# Side-chain replacements in a nanobody designed against a bacterial virulence factor domain-containing protein

The starting design was a 119-residue nanobody (VHH) modelled against a bacterial virulence factor domain-containing protein, possibly a single domain of it. All structures and outcomes below were computed, and none was measured.

Target sequence: MAEYKILYWKDIPAQIKVFEGRRPISYPLPTIFQEEIDRIAMEQGILDSNKYLEYWHWTERAERNGTAAEVINALVKEFEEKFPNL

Starting nanobody sequence: QVQLVESGGGLVQAGGSLRLSCAASGSIFYILYSGWYRQAPGKQRELVATIFTYTSNGYADSVKGRFTISRDNAKNTVYLQMNSLKPEDTAVYYCRHIALDDDGVGYYWGQGTQVTVSS

A model of the two together, with the target as the first chain:
């Protein structure tokens, strides 16, 4: 059983943080997600740093069965399925 | 700890050029966003130029065609090439980085560098 939270920019995921006992594990998603964030920010004219920052947010912590590695792998697969054209 | 240090400012005659540098010290993983801002006396700080990692650059209308933002990831340094300078470009110039690290998103300002353009 591992706890985790997801870092989003708007609705695009960027990082998974998994809590395994005392020390969290941070896992940046594949760069194609950041490519999409940058594309949307430019397309929508979100060039001011304060406005850009306002879209970054963490989810509440959630729980999932498995080791930290198993949880990360499952989440990455789910994100890739949700964003298949990336 | 990440610190940003601007350099390259100074006094220049109208029509001249300057190149600003913004070097980041400390451990930086991924720079997500860099920008140059400027503030003239009595005015609000305004965006001058923006660079993201994976897309084209953005510029304020007042500097398009004259200023170019660029980044050297190997040196963790962002540059602002300023050509055809005008007295209206006189301001303190600040760089900003937004970076992805272990705690998520960190954001940083430099202390500023003065640019003065004389007639």
């Amino acid at each position: 059983m591992a706890e985790y939270k997801i870092l989003y920019w708007k609705d695009i995921p960027a990082q998974i943080k998994v809590f395994e006992g005392r020390r969290p594990i941070s896992y940046p998603l594949p760069t194609i997600f950041q490519e999409e964030i940058d594309r949307i920010a430019m397309e929508q004219g979100i060039l001011d740093s304060n406005k850009y920052l306002e879209y970054w947010h963490w989810t509440e912590r959630a729980e999932r069965n498995g080791t930290a590695a198993e949880v990360i792998n499952a989440l990455v697969k789910e994100f890739e399925e949700k964003f298949p054209n990336l | 700890q990440v610190q940003l240090v601007e350099s390259g400012g100074g006094l220049v005659q109208a029509g001249g050029s300057l190149r600003l540098s913004c070097a980041a010290s400390g451990s930086i993983f991924y720079i997500l966003y860099s920008g140059w801002y400027r503030q003239a006396p009595g005015k609000q700080r305004e965006l001058v130029a923006t660079i993201f990692t994976y897309t084209s650059n953005g510029y304020a209308d007042s500097v398009k065609g004259r200023f170019t933002i660029s980044r050297d990831n190997a040196k963790n340094t962002v540059y602002l090439q300023m050509n055809s300078l005008k007295p209206e470009d006189t301001a303190v110039y600040y760089c900003r980085h937004i970076a992805l690290d272990d705690d998520g998103v960190g954001y940083y300002w430099g202390q500023g560098t003065q640019v003065t353009v004389s007639s």

Residues are numbered sequentially along each chain, not by an antibody scheme. The binder's CDR2 lay along the target helix bearing Q34, D38 and M42. CDR1 and nearby framework residues reached the target's L47 loop and the helix bearing S49 and Y52. CDR3 ran from that helix to the target's strands at Q15, K17, S26 and W56.

Each variant was made from, and compared with, the running best, which was initially the starting design. All replacements were in the binder, and they were carried forward only where stated.

## 1. V105A

V105A was strongly disfavored by the calculation. In CDR3, V105 had rested against target W56, and alanine still reached that ring. Valine's extra methyl groups probably covered the aromatic surface more fully. New contacts from binder F29 and Y30 did not compensate.

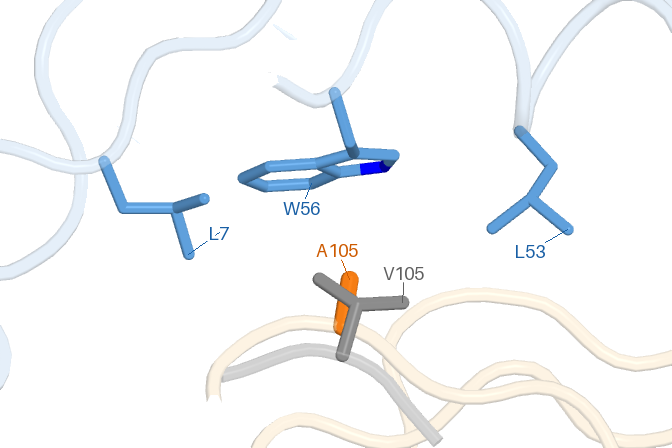
V105A near target L7, L53 and W56, with the old side chain gray, the new one orange and target residues blue. These views use one predicted model apiece and draw its polar contacts as dashes; only those that persist from model to model count as bonds in the text.

## 2. T55W/G58V/V105Y

T55W/G58V/V105Y was predicted to destabilize the complex severely, and no reliable binding pose emerged. In CDR2, T55 had lain against target D38 and M42, while G58 grazed target M42 and L47. V105 had met target W56. Every replacement added bulk, so crowding was plausible, though it could not be traced to one position.

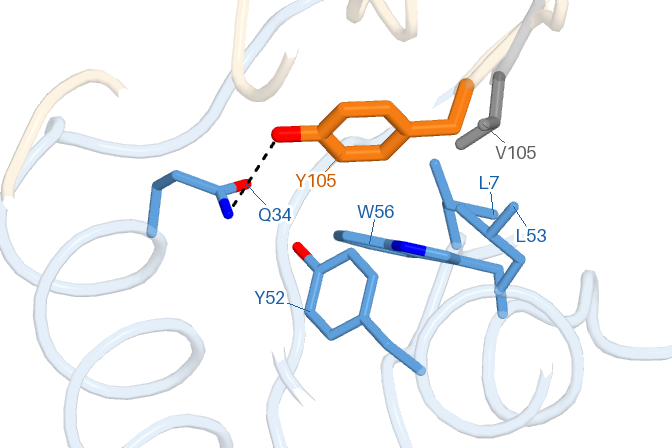
V105Y with target L7, Q34, Y52, L53 and W56.

## 3. F52I/Y54R/L100G

The calculation weighed heavily against F52I/Y54R/L100G and could not place the binder with confidence. In CDR2, F52 had covered target D38, A41, M42 and Y52, and Y54 had lain along target Q34, E35 and D38. L100 in CDR3 had only brushed the strands. Removing both aromatic rings while making CDR3 more flexible may have been too disruptive.

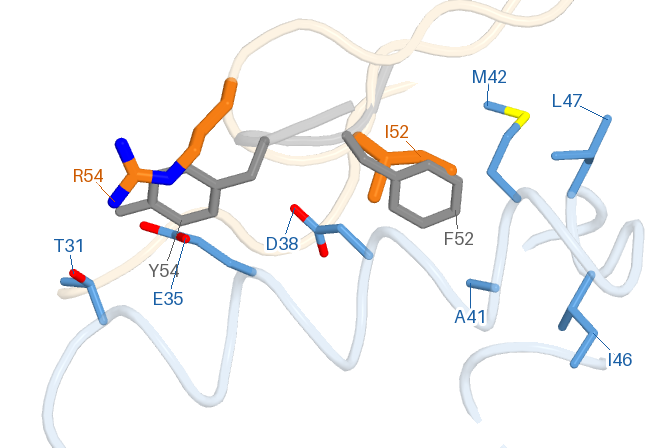
F52I and Y54R, laid onto the earlier design's pose, near target E35, D38, A41 and M42.

## 4. I98R/D101L

I98R/D101L, both in CDR3, was predicted to diminish binding sharply, leaving the pose uncertain. I98 had nestled against target S49, Y52 and L53, a largely nonpolar patch that would be expected to suit a charged arginine poorly. D101 had bonded to target Q15 through its backbone, which leucine could in principle also do.

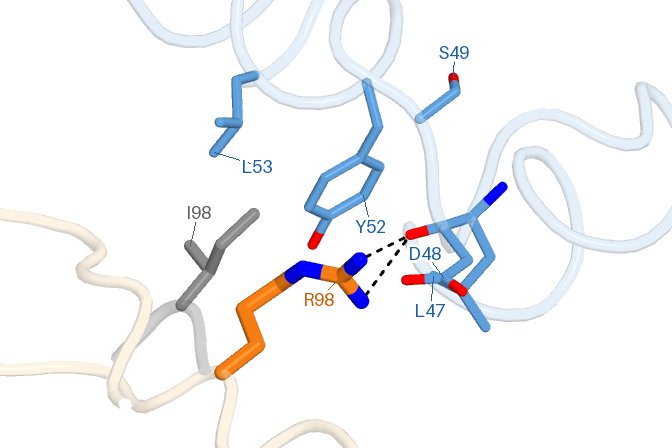
I98R beside target L47, S49, Y52 and L53.

## 5. Y33D/N57D/R96T

Y33D/N57D/R96T was predicted to be harmful. Y33 in CDR1 had hydrogen-bonded to the target backbone at L47 and S49 and leaned on target Y52, whereas aspartate only bonded to S49. In CDR3, T96 lost arginine's bonds to target S49 and N50. In CDR2, D57 lost a marginal contact with target M42.

The pose shifted, and binder framework residues Y37 and L47 also lost their contacts. The shorter side chains may have left the region around target S49 poorly supported.

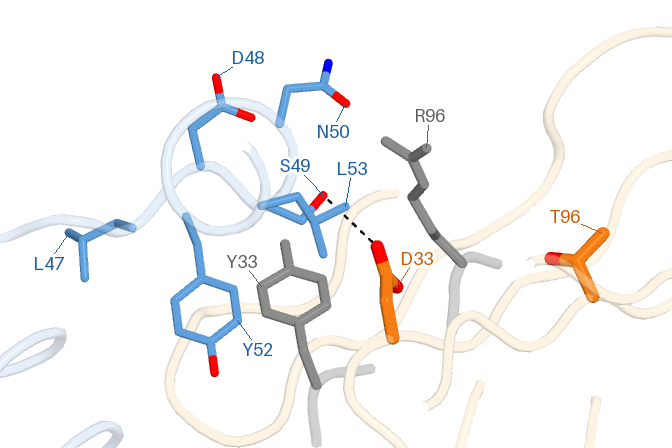
Y33D and R96T around target L47, S49, N50 and Y52.

## 6. F52L/T53Y

F52L/T53Y was predicted to boost binding and became the running best. Both positions lay in CDR2. Leucine kept phenylalanine's contacts with target D38, M42 and Y52, giving up A41. Y53 preserved the backbone hydrogen bond to target D38 and laid its ring against target T31 and Q34, while binder F29 and Y30 also gained contacts. Broader coverage of the helix may have outweighed some lost framework contacts, but neither replacement was tested alone.

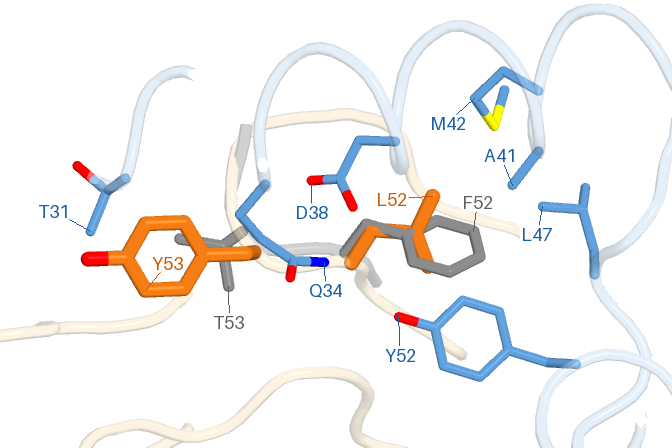
F52L and T53Y with target T31, Q34, D38, M42 and Y52.

## 7. Y53L/Y54Q/D102N

The calculation disfavored Y53L/Y54Q/D102N. L53 kept target Q34 and the backbone bond to D38 but no longer reached T31. Q54 merely skimmed target E35 and D38, losing tyrosine's packing and hydrogen bonds. In CDR3, N102 retained backbone bonds to target K17 and S26 but lost the side-chain bond to S26. Thinner coverage of the helix was one possible cause.

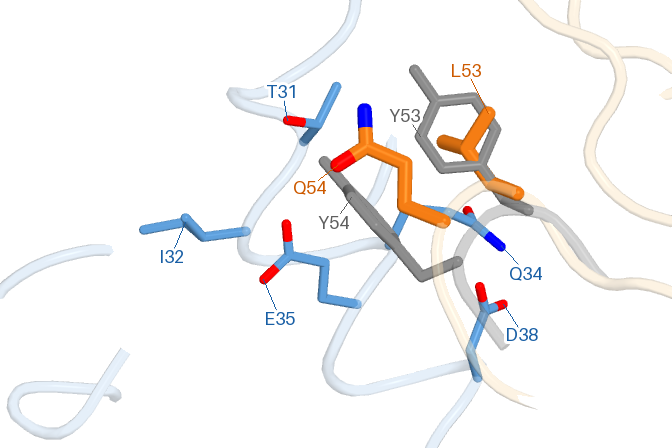
Y53L and Y54Q along target T31, Q34, E35 and D38.

## 8. Y33M/Y54H/D102S

Y33M/Y54H/D102S left predicted binding essentially unchanged. Methionine maintained Y33's packing against target L47, S49 and Y52 without its hydrogen bonds. H54 exchanged a bond to target T31 for one to E35, and S102 kept the backbone bonds to target K17 and S26. The original side-chain hydrogen bonds at these positions therefore appeared dispensable in this combination.

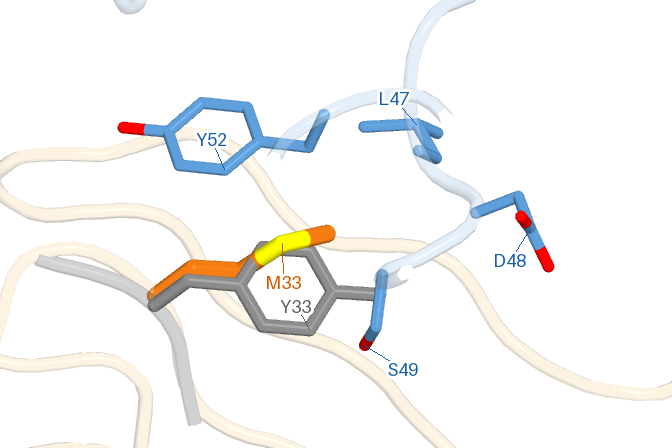
Y33M beside target L47, D48, S49 and Y52.

## 9. L32I/T55I/G104A

L32I/T55I/G104A was predicted to be very harmful, with no dependable pose. L32 in CDR1 had fitted among target Q34, Y52 and W56, where isoleucine's branch close to the backbone might fit poorly. T55 had only slight contact with the helix, as had G104 in CDR3 with the strands. Alanine could also have restricted a loop shape that needed glycine.

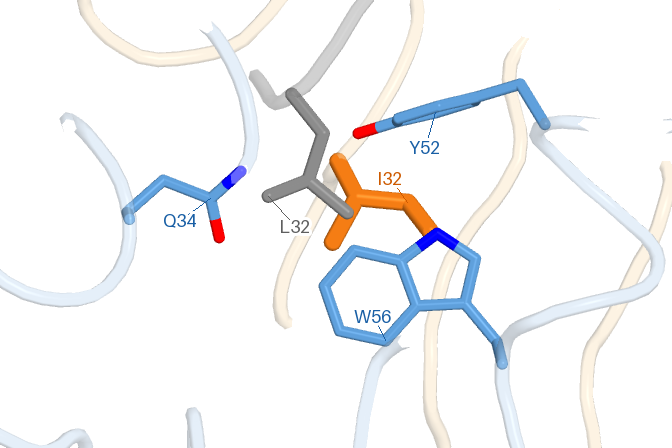
L32I among target Q34, Y52 and W56.

## 10. F29P/Y53W/S56P

F29P/Y53W/S56P was predicted to destabilize the complex. In CDR1, P29 lost phenylalanine's contacts with target S26 and P28. In CDR2, W53 held target Q34 and D38 but lost T31, and P56 made weaker contact with target M42 than serine had. Contacts from binder Y30, L32 and Y33 also changed, so the prolines may have distorted the loops.

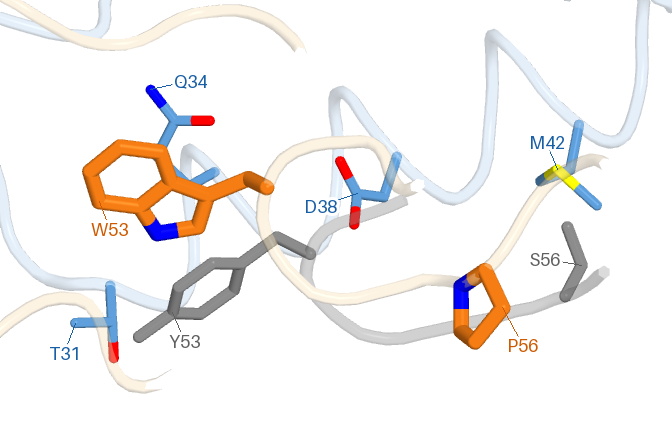
Y53W and S56P with target T31, Q34, D38 and M42.

## 11. Y30K/Y33D

Y30K/Y33D was heavily disfavored by the calculation, which gave no trustworthy pose. Within CDR1, Y30 had covered target T31 and Q34, and Y33 had covered target L47, S49 and Y52. Aspartate at 33 had now appeared in two disfavored variants, suggesting that a short, charged side chain suited this partly nonpolar surface poorly, although it was never tested alone.

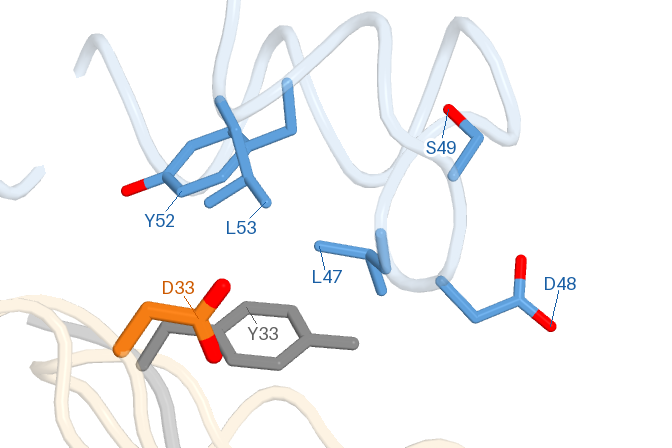
Y33D near target L47, D48, S49, Y52 and L53.

## 12. D101I

D101I was predicted to stabilize the complex and was carried forward. The backbone bond to target Q15 persisted, and isoleucine made no side-chain contact of its own. Binder L100 and G104 newly engaged Q15, while binder D102 lost its backbone bond to target K17.

The benefit was probably indirect, perhaps from reshaping CDR3 or removing a charge from an acidic run. It also pointed to I98R as the likelier problem in variant 4.

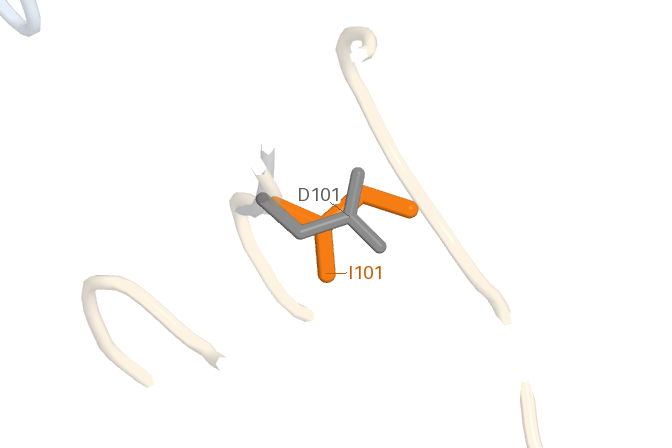
D101I, with no target residue close enough to be drawn.

## 13. Y30R/D102S

Y30R/D102S was predicted to be harmless, but no improvement. R30 kept target T31 and traded packing against Q34 for a hydrogen bond to the backbone of target L29. S102 lost the side-chain bond to target S26 but regained the backbone bond to K17. As in variant 8, position 102 appeared to work mainly through its backbone.

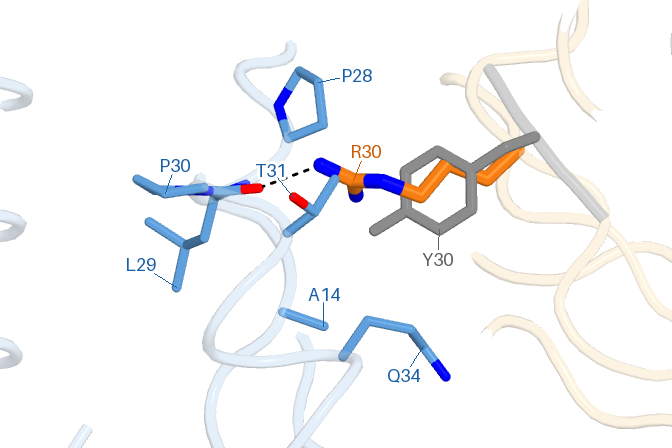
Y30R near target P28, L29, T31 and Q34.

## 14. Y33L/Y54A/G58K

The calculation favored Y33L/Y54A/G58K, which became the running best. L33 gave up tyrosine's hydrogen bonds but stayed against target Y52. A54 shed the ring's contacts with target T31, Q34 and E35, keeping the backbone bond to D38 and sitting against that residue. K58 lay against target L47, which glycine had scarcely reached.

Binder L52 also gained target L47, and binder S56 took over from T55 against target M42. CDR2 may have settled more snugly, though no single replacement could be credited.

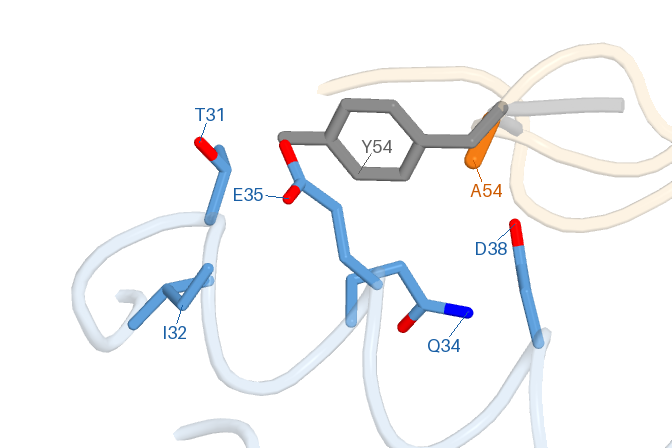
Y54A beside target T31, Q34, E35 and D38.

## 15. Y30R

Y30R on its own made no appreciable difference to the prediction. Arginine again kept target T31 and exchanged Q34 for a bond to the backbone of target L29. Binder D102 gained a salt bridge and a backbone bond to target K17, yet these added polar contacts brought no net predicted benefit.

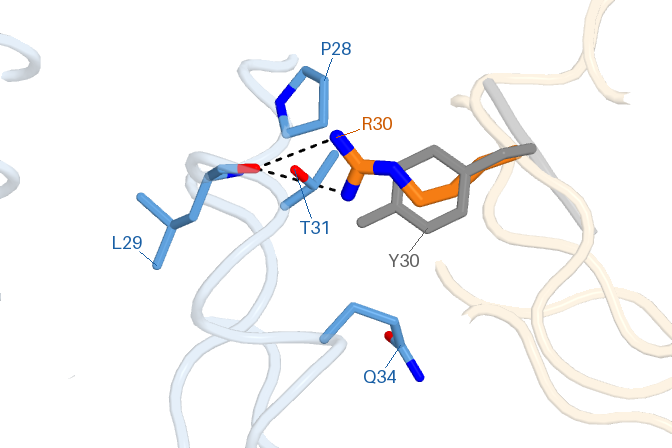
Y30R with target P28, L29, T31 and Q34.

## 16. Y30H/L52F/G104R

Y30H/L52F/G104R was predicted to diminish binding greatly. H30 lost target T31 and Q34, while F52 touched the same target residues as leucine: D38, M42 and L47. R104 found no stable partner where glycine had skirted target L7, Q15 and W58. The pose shifted, costing contacts from binder F29 and L32. Since phenylalanine had been accommodated in the starting design, the other replacements seemed likelier causes.

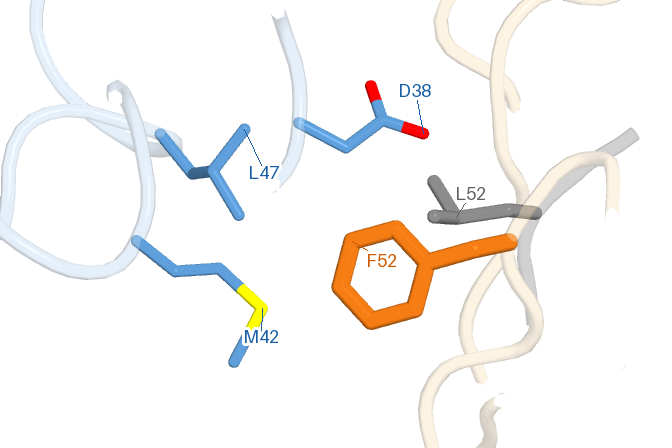
L52F with target D38, M42 and L47, the old binder laid onto the new pose.

## 17. S56E/R96D/V105I

S56E/R96D/V105I was neutral in the calculation. E56 kept contact with target M42 but brought a like charge close to target D38. D96 still hydrogen-bonded to target S49 despite the charge reversal, and I105 reached target L7 as well as W56. Added nonpolar contact may have offset some repulsion, or each change may have mattered little.

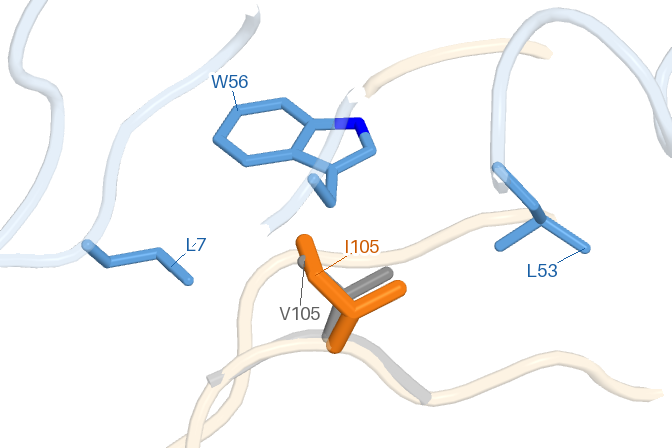
V105I against target L7, L53 and W56.

## 18. K58I/L100V/D102N

K58I/L100V/D102N was predicted to be markedly harmful. I58 kept target L47 and added M42, and V100, like leucine, only brushed the strands. N102 kept the backbone bond to target S26 but lost the side-chain bond. Binder F29 lost target S26, and binder L32 lost target Y52. These modest changes did not readily explain so large a drop.

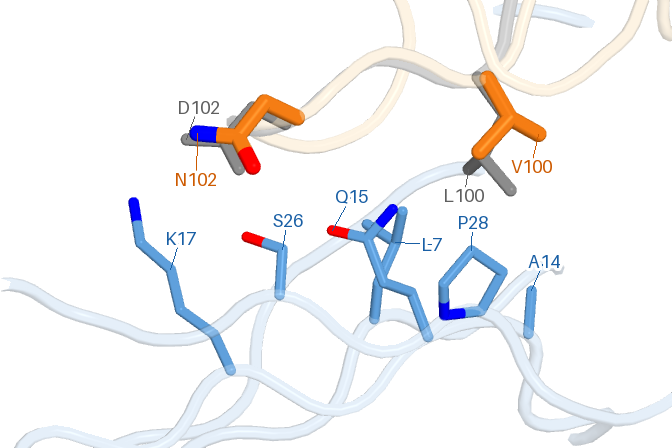
D102N and L100V near target L7, Q15, K17, S26 and P28.

## The final design and what the predictions favored

The best design overall was variant 14, carrying Y33L/F52L/T53Y/Y54A/G58K/D101I. It was predicted to bind far better than the starting design, and its interface was modelled with confidence.

Final nanobody sequence: QVQLVESGGGLVQAGGSLRLSCAASGSIFYILLSGWYRQAPGKQRELVATILYATSNKYADSVKGRFTISRDNAKNTVYLQMNSLKPEDTAVYYCRHIALIDDGVGYYWGQGTQVTVSS

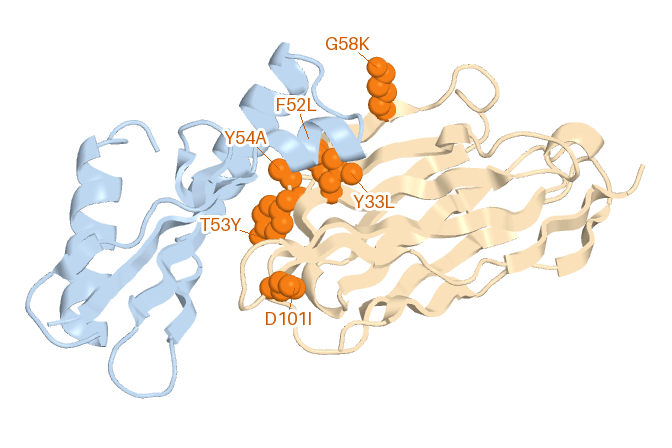
The final complex, with the target pale blue, the binder pale orange and side chains that differ from the start shown as orange spheres.

The predictions favored nonpolar coverage of target Y52, L53 and W56, supplied by binder L32, L33, I98, V105 and Y107. Position 105 gave the most direct evidence: alanine alone was costly, whereas isoleucine was tolerated in combination. Along the target's T31–M42 helix and L47 loop, the favored binder combination was leucine at 52, tyrosine at 53, alanine at 54 and lysine at 58, with backbone bonds from 53 and 54 to target D38.

At the target's strands, the best design used binder F29 against P28, CDR3 backbone bonds to Q15 and S26, and a salt bridge from binder D103 to K17. Isoleucine was preferred to aspartate at binder position 101. Binder Y37 and R96 bonded to target S49. Some latitude remained, with arginine tolerated at binder position 30 and serine at 102.

Besides shrinking position 105, the predictions argued against charge at binder positions 33 and 98, isoleucine at 32, prolines at 29 and 56, asparagine at 102, and larger residues at 55 or 104. These latter cautions all came from combined replacements, so each remained tentative.